Engineer: The target is an ELMO domain-containing protein from Pentapetalae, possibly just one domain of it.

Target sequence: MRLLLKQVGDRATWEYPFAVAGINVSFMLIQMLDLCSAKPRCLPGINFVKLLAEDEDAFDVLYCIAFAMMDAQWLAMHASYMDFNDVLQVTRLQLERELSLEDINRMTDLPAYNLV

Starting minibinder sequence: MPDLSDEEKKVMKEILEENFKKFMKEIEPKGKGFKDPLEKTSEKLFESDDFDEDEIADLMKALNAFIRYKLRNIKKENKD

Computed backbone of the complex, before any changes:
């Protein structure tokens, strides 16, 4: 029940938009990982399934990482809300790169894990 | 994200609606069983110009249920 709400609660400096941002991040993650398929066919999705097999919280952790990356990217780009989808897309590309790295066997192996 | 002006809230709602439509289109053949709850929770949210917190929360709940269902199916289909 509380996965997305927990992440919104950790962002005390972001008010009402956290829920909206969280829904959009969730859309991006479902699409990026091809979670609607029983067997994802893209490399990020294939590797995520391996991570999920050993960590029931893998999606929760990835969601936290995605939010942290998005926050960092938002600041780096000096973004406004009109840039939201651009920031989201850059974040997706970074996550795809990390999930495509060799030797990712645990969620803690992702470089962006250090952001959380 | 800093506090939103009325104009920024409108932009964020337009972005959400755009992304929701793309998402629903992508899951249509694979999302049977959860498509109706996602559509029902979103109808009120996108019908008005208001930015209703309860309707956003309802969409979040419906999406969370969808995610948990898909994660269970993936674990079932890819058992160790």
């Amino acid at each position: 029940m509380r996965l997305l709400l927990k992440q919104v609660g950790d962002r005390a400096t972001w008010e009402y938009p956290f829920a909206v941002a969280g829904i959009n991040v969730s859309f991006m993650l479902i699409q990026m990982l091809d979670l609607c398929s029983a067997k994802p066919r893209c490399l990020p999705g294939i590797n995520f399934v391996k991570l999920l097999a050993e960590d029931e919280d893998a999606f929760d952790v990835l969601y936290c990482i995605a939010f942290a990356m998005m926050d960092a990217q938002w600041l780096a780009m000096h973004a406004s809300y009109m840039d939201f989808n651009d920031v989201l897309q850059v974040t997706r590309l970074q996550l795809e790169r990390e999930l495509s790295l060799e030797d990712i066997n645990r969620m803690t192996d992702l470089p962006a894990y250090n952001l959380v | 994200m800093p506090d939103l002006s009325d104009e920024e809230k409108k932009v964020m709602k337009e972005i959400l609606e755009e992304n929701f439509k793309k998402f629903m289109k992508e899951i249509e053949p694979k999302g049977k069983g959860f498509k109706d709850p996602l559509e029902k929770t979103s109808e009120k949210l996108f019908e008005s110009d208001d930015f209703d917190e309860d309707e956003i929360a309802d969409l979040m709940k419906a999406l969370n249920a969808f995610i948990r269902y898909k994660l269970r199916n993936i674990k079932k289909e890819n058992k160790d």

Analyst: Every structure and binding effect discussed here is computed, not measured.

Engineer: The first step is M1→S, in the binder's opening loop, where the methionine rests against target W14. What happens?

Analyst: The design ranks better, and S1 is carried forward. Serine makes no lasting contact with the target, while binder F23 gains one with target Q31. The contacts don't clearly explain the gain, but the methionine appears dispensable.

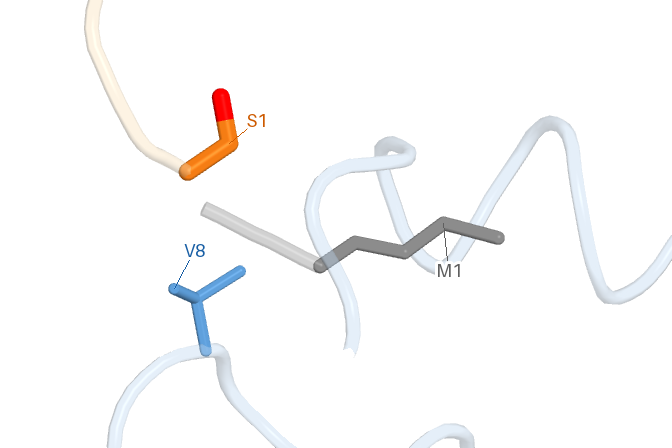
M1→S near target V8, with the old binder laid onto the new pose, the old side chain in gray, the new one in orange and target residues in blue. The close-ups each come from a single predicted structure, whose polar contacts are dashed; some don't hold up in repeat predictions, and the text doesn't count them.

Engineer: Next come E53→F, N73→R and E77→V, in binder helix 3. Of the old residues, only E77 has a steady contact, with target A38.

Analyst: The modelled interaction gets stronger, so all three join the working design. F53 lies against target E15, Y16 and A19, V77 touches A38 and K39, and R73 just grazes A38. Replacing glutamates with nonpolar side chains may bury more surface at both ends of the helix, though no single mutation can take the credit.

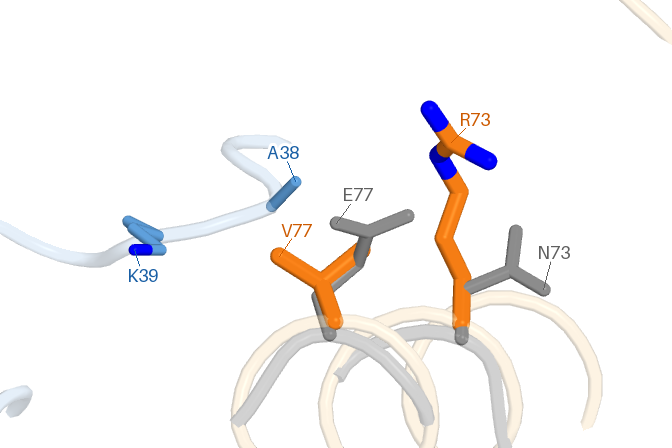
E77→V and N73→R, with target A38 and K39.

Engineer: What about E28→T, G31→F and I56→L? Binder E28 in helix 1 and G31 in the following loop have no stable contacts, and I56 in helix 3 touches target Y16.

Analyst: That combination ranks worse and is dropped. L56 meets target I23 instead of Y16, F31 only brushes C36, and T28 stays clear. Binder I74 and V77 both lose target A38. Leucine may fit differently, or the loop may need glycine's flexibility.

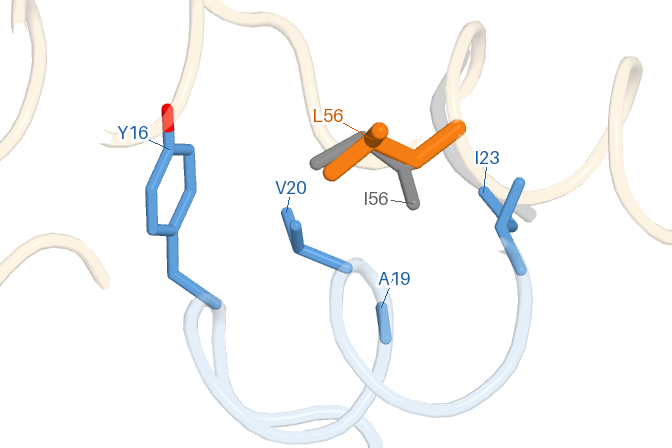
I56→L, with target Y16, A19, V20 and I23.

Engineer: Now P2→S, L16→I and E26→T. Binder P2 is off the interface. In helix 1, L16 sits against target V20 and I23, and E26 hydrogen-bonds to target Q31.

Analyst: The calculation disfavors this set. I16 keeps the same partners and S2 remains unengaged, but T26 lacks the hydrogen bond and only skims Q31 and C36. Binder K30 loses its salt bridge to target D34, and binder L4 and K9 lose Y16. Any of these losses could contribute.

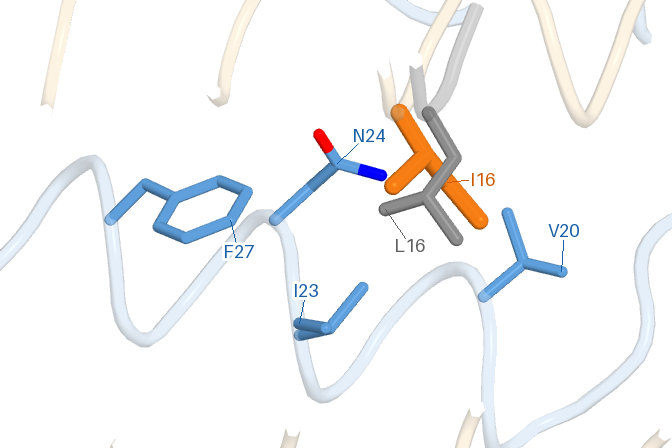
L16→I, with target V20, I23, N24 and F27.

Engineer: How do E18→N, I67→F and L71→W fare? Binder E18, in helix 1, grazes target N85. In helix 3, I67 touches target I30 and F59, and L71 touches L35 and F59.

Analyst: They are predicted to destabilize the complex greatly. F67 adds target L35, W71 shifts to L52 and E56, and N18 has no partner. Binder I74 loses L35. Two large rings a helical turn apart may crowd a patch that suits smaller aliphatic side chains.

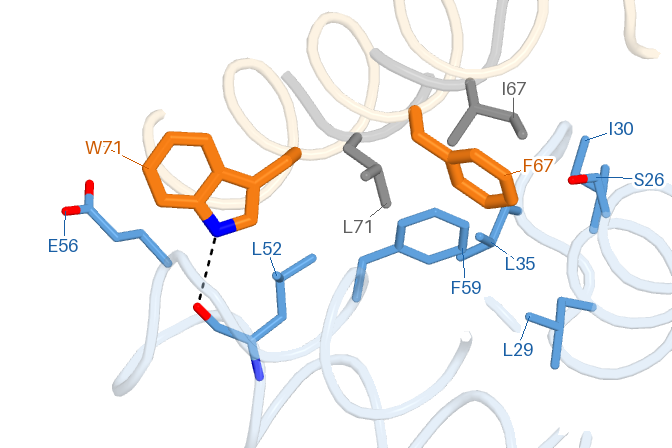
I67→F and L71→W, with target residues including I30, L35, L52, E56 and F59.

Engineer: Take N19→Q, E26→F and R68→Y. Binder N19, in helix 1, hydrogen-bonds to target N24 and N85 and touches F27. E26 bonds to target Q31, and R68 in helix 3 has no regular partner.

Analyst: This ranks far worse. Q19 keeps the bond to N85 but loses the one to N24, and F26 touches Q31 without bonding. Y68 gains a hydrogen bond to target D60, while the K30 salt bridge disappears. The new bond may be a poor trade for the polar contacts along helix 1.

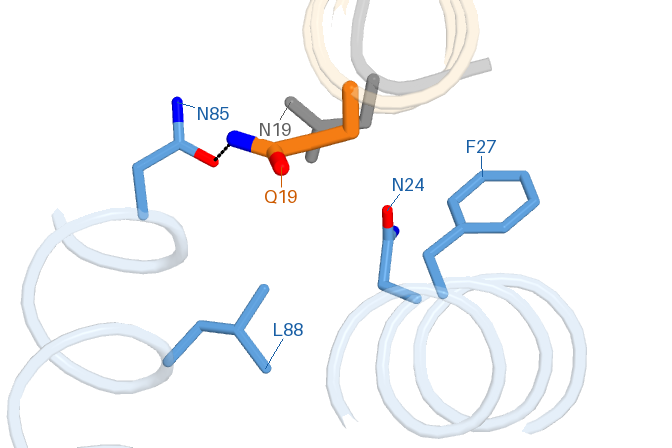
N19→Q, with target N24, F27, N85 and L88.

Engineer: And E26→T alone, replacing the glutamate that bonds to target Q31?

Analyst: The ranking is essentially unchanged, and the working design keeps E26. Threonine still touches Q31, without the hydrogen bond, so that bond seems expendable. The earlier setback with T26 therefore more likely involved P2→S or L16→I.

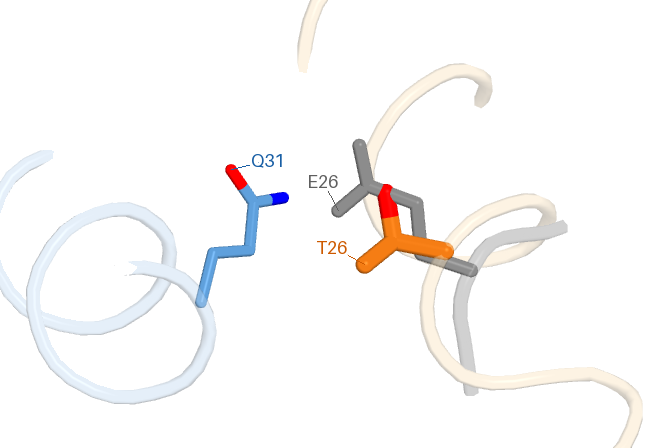
E26→T, with target Q31.

Engineer: What does F51→L do? Binder F51, in the loop before helix 3, contacts target Y16 and V20 and makes a backbone hydrogen bond with Y16.

Analyst: The modelled interaction gets weaker. Leucine still reaches Y16, but both the V20 contact and the hydrogen bond go. The broad aromatic ring probably fills this spot more fully and helps hold the loop in place.

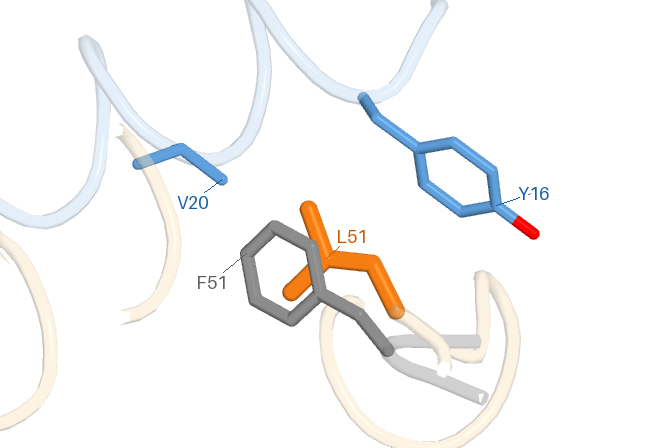
F51→L, with target Y16 and V20.

Engineer: Consider M12→L, K30→E and I74→V. Binder M12, in helix 1, touches target Y16, P17, V20 and Y81. Loop residue K30 pairs with target D34 and touches C36. I74, in helix 3, meets target L35, A38 and V49.

Analyst: The trio is disfavored by the calculation. L12 trades P17 for F84, V74 touches P40 and V49, and E30 loses the salt bridge, only glancing off A38. Binder N78 also loses its hydrogen bond to the A38 backbone. Placing a negative charge near D34 is a plausible cost, though it isn't isolated here.

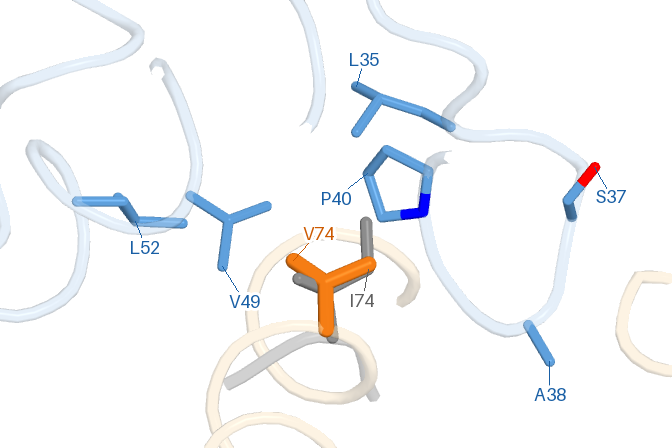
I74→V, with target L35, S37, A38, P40, V49 and L52.

Engineer: What if N19→T is the only change, at the asparagine linking target N24 and N85?

Analyst: The design ranks much worse. Threonine keeps the bond to N24 and the contact with F27, but no longer bonds to N85. Asparagine's amide can both donate and accept hydrogen bonds at separate atoms, and a short hydroxyl side chain probably cannot span the same partners.

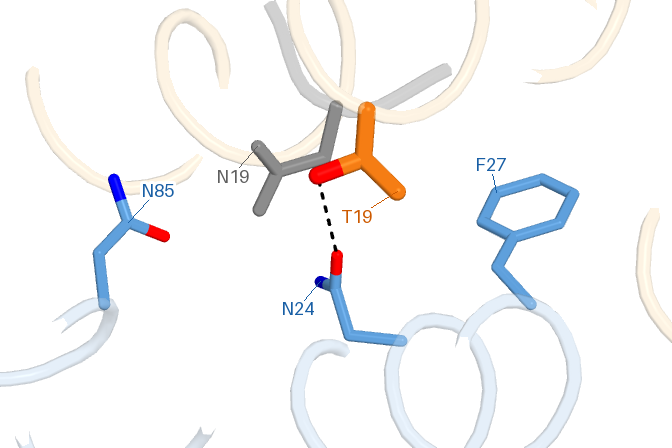
N19→T, with target N24, F27 and N85.

Engineer: Next are S1→E, L4→M and L63→S. In the binder's opening loop, S1 is free and L4 touches target Y16 and P17. L63, in helix 3, rests on target I23, S26 and F27.

Analyst: The modelled interaction gets far weaker. E1 is also free, and M4 keeps the old partners while adding Y81. S63, however, hardly reaches I23 and F27. A small polar residue likely leaves a gap in the hydrophobic middle of the interface, although the other mutations may share the blame.

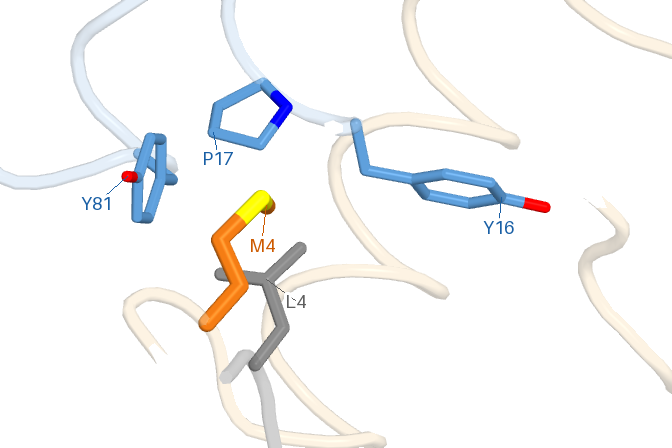
L4→M, with target Y16, P17 and Y81.

Engineer: How about M60→D, R68→K and I74→V, all in binder helix 3? M60 touches target I23, R68 has no steady partner, and I74 contacts target L35, A38 and V49.

Analyst: The calculation shows no real preference, and the working design stays as it is. D60 still touches I23, K68 stays unengaged, and V74 retains only V49. These positions seem tolerant, unless the effects cancel. That makes M12→L or K30→E the likelier cause of the earlier decline with V74.

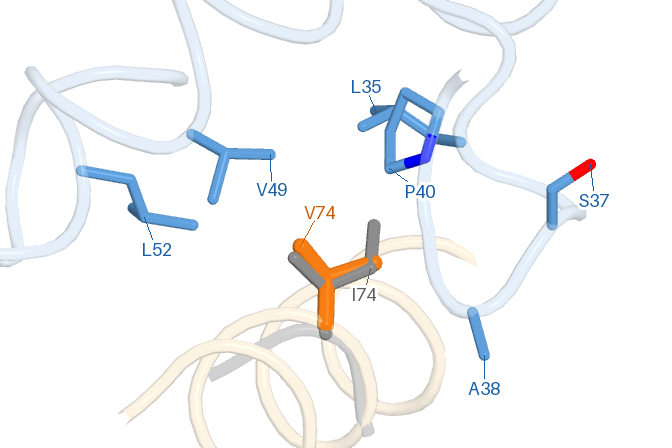
I74→V, with target L35, S37, A38, P40, V49 and L52.

Engineer: Now N19→Q by itself. It keeps the amide group that bonds to target N24 and N85.

Analyst: It is strongly disfavored. Glutamine touches F27 but makes neither bond, and binder E26 loses its bond to Q31. The extra methylene probably puts the amide out of position. This mutation could account for the earlier large drop with Q19, and no replacement tried here bonds to both target asparagines.

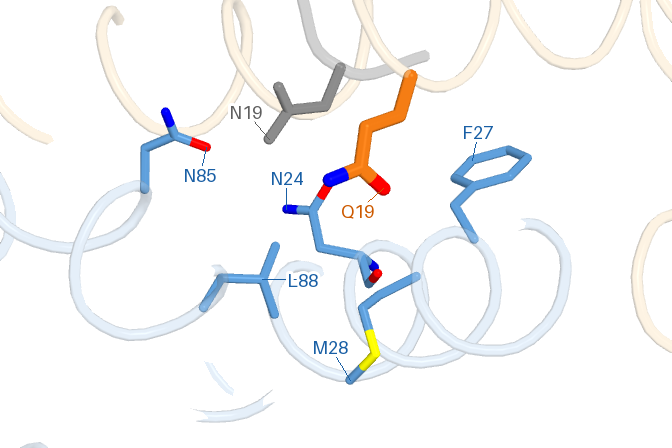
N19→Q, with target N24, F27, M28, N85 and L88.

Engineer: What happens with F53→L, where the binder's ring lies against target E15, Y16 and A19?

Analyst: It ranks about the same, so F53 stays. Leucine contacts only Y16, which suggests the ring's other contacts add little. The same swap was costly at binder position 51, so the value of an aromatic side chain seems to depend on its exact site.

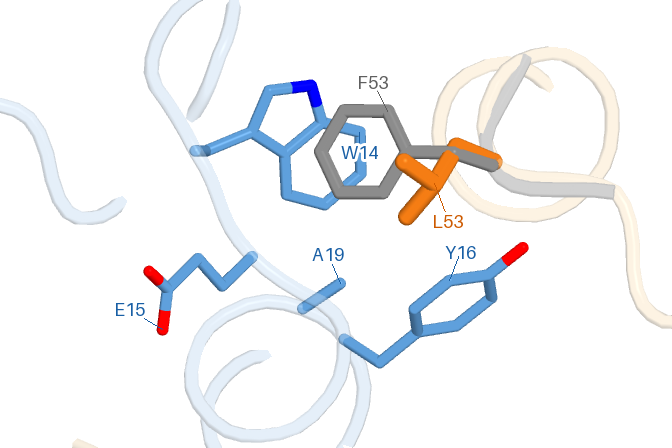
F53→L, with target W14, E15, Y16 and A19.

Engineer: And S1→H, E8→A and R68→M? Binder S1 and R68 make no steady contacts, while E8 in helix 1 touches target Y81.

Analyst: Together they are predicted to destabilize the complex. H1 reaches target E15 and F18, A8 still touches Y81, and M68 finds no partner. The contacts don't explain the decline, and the added ones bring no net gain.

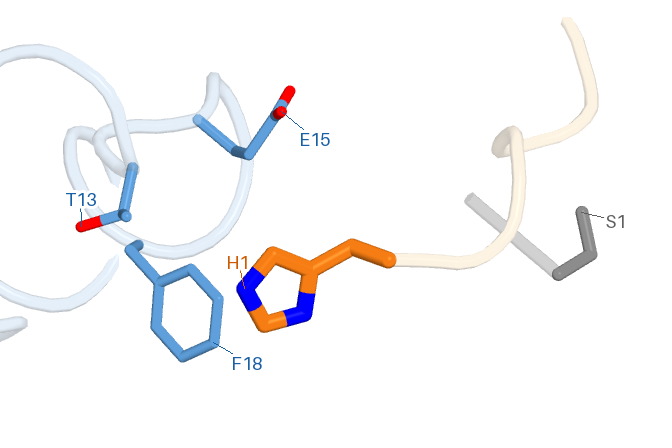
S1→H, with the old binder laid onto the new pose, beside target T13, E15 and F18.

Engineer: What about L4→V, N64→Y and I67→F? Binder L4 touches target Y16 and P17. In helix 3, N64 has no lasting contact, and I67 meets target I30 and F59.

Analyst: The result ranks far worse. V4 loses P17, Y64 reaches target M1, and F67 adds S26 and L35. Binder I74 and V77 lose A38, perhaps because the added bulk shifts helix 3. Both designs containing F67 fall sharply, which casts suspicion on it, but it never appears alone.

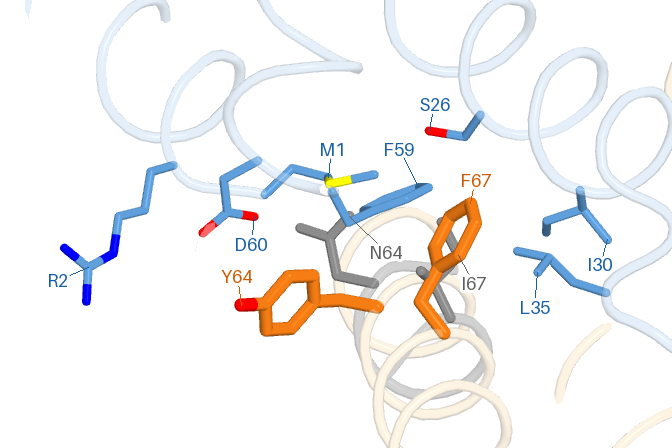
I67→F and N64→Y, with target residues including M1, S26, I30, L35 and F59.

Engineer: Which design comes out best overall?

Analyst: The one from the second step, carrying M1→S, E53→F, N73→R and E77→V. It ranks better than the start, and its interface is predicted with confidence.

Final sequence: SPDLSDEEKKVMKEILEENFKKFMKEIEPKGKGFKDPLEKTSEKLFESDDFDFDEIADLMKALNAFIRYKLRRIKKVNKD

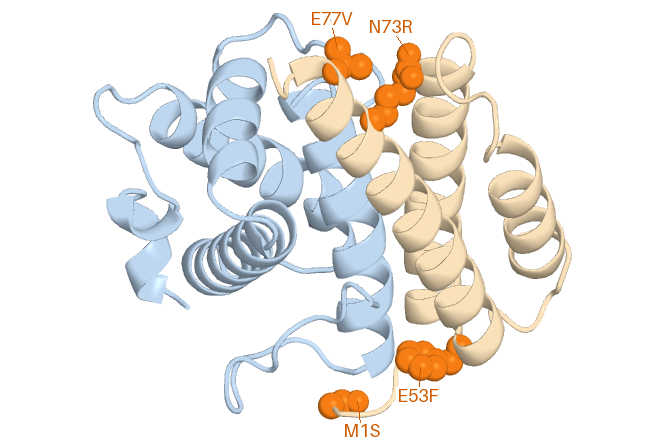
The whole final complex, with the target in pale blue, the binder in pale orange and the side chains that differ from the start as orange spheres.

Engineer: So what does this target want from a binder?

Analyst: The predictions favor hydrophobic side chains from binder helices 1 and 3 covering target V20, I23, F27 and I30, with a precisely sized polar residue alongside. The firmest evidence is for asparagine at binder position 19, bonding to target N24 and N85, and phenylalanine at 51, against Y16 and V20.

Combined mutations suggest, less directly, keeping leucine at binder position 63, aliphatic residues at 67 and 71, and lysine at 30 near target D34. Nonpolar residues at 53 and 77 belong to a favored set, and serine beats methionine at position 1. Positions 26, 60 and 74 appear more forgiving, and 53 also accepts leucine.

The calculations argue against glutamine or threonine at 19 and leucine at 51. More tentatively, they argue against a small polar residue at 63, large rings at 67 and 71, and a negative charge at 30.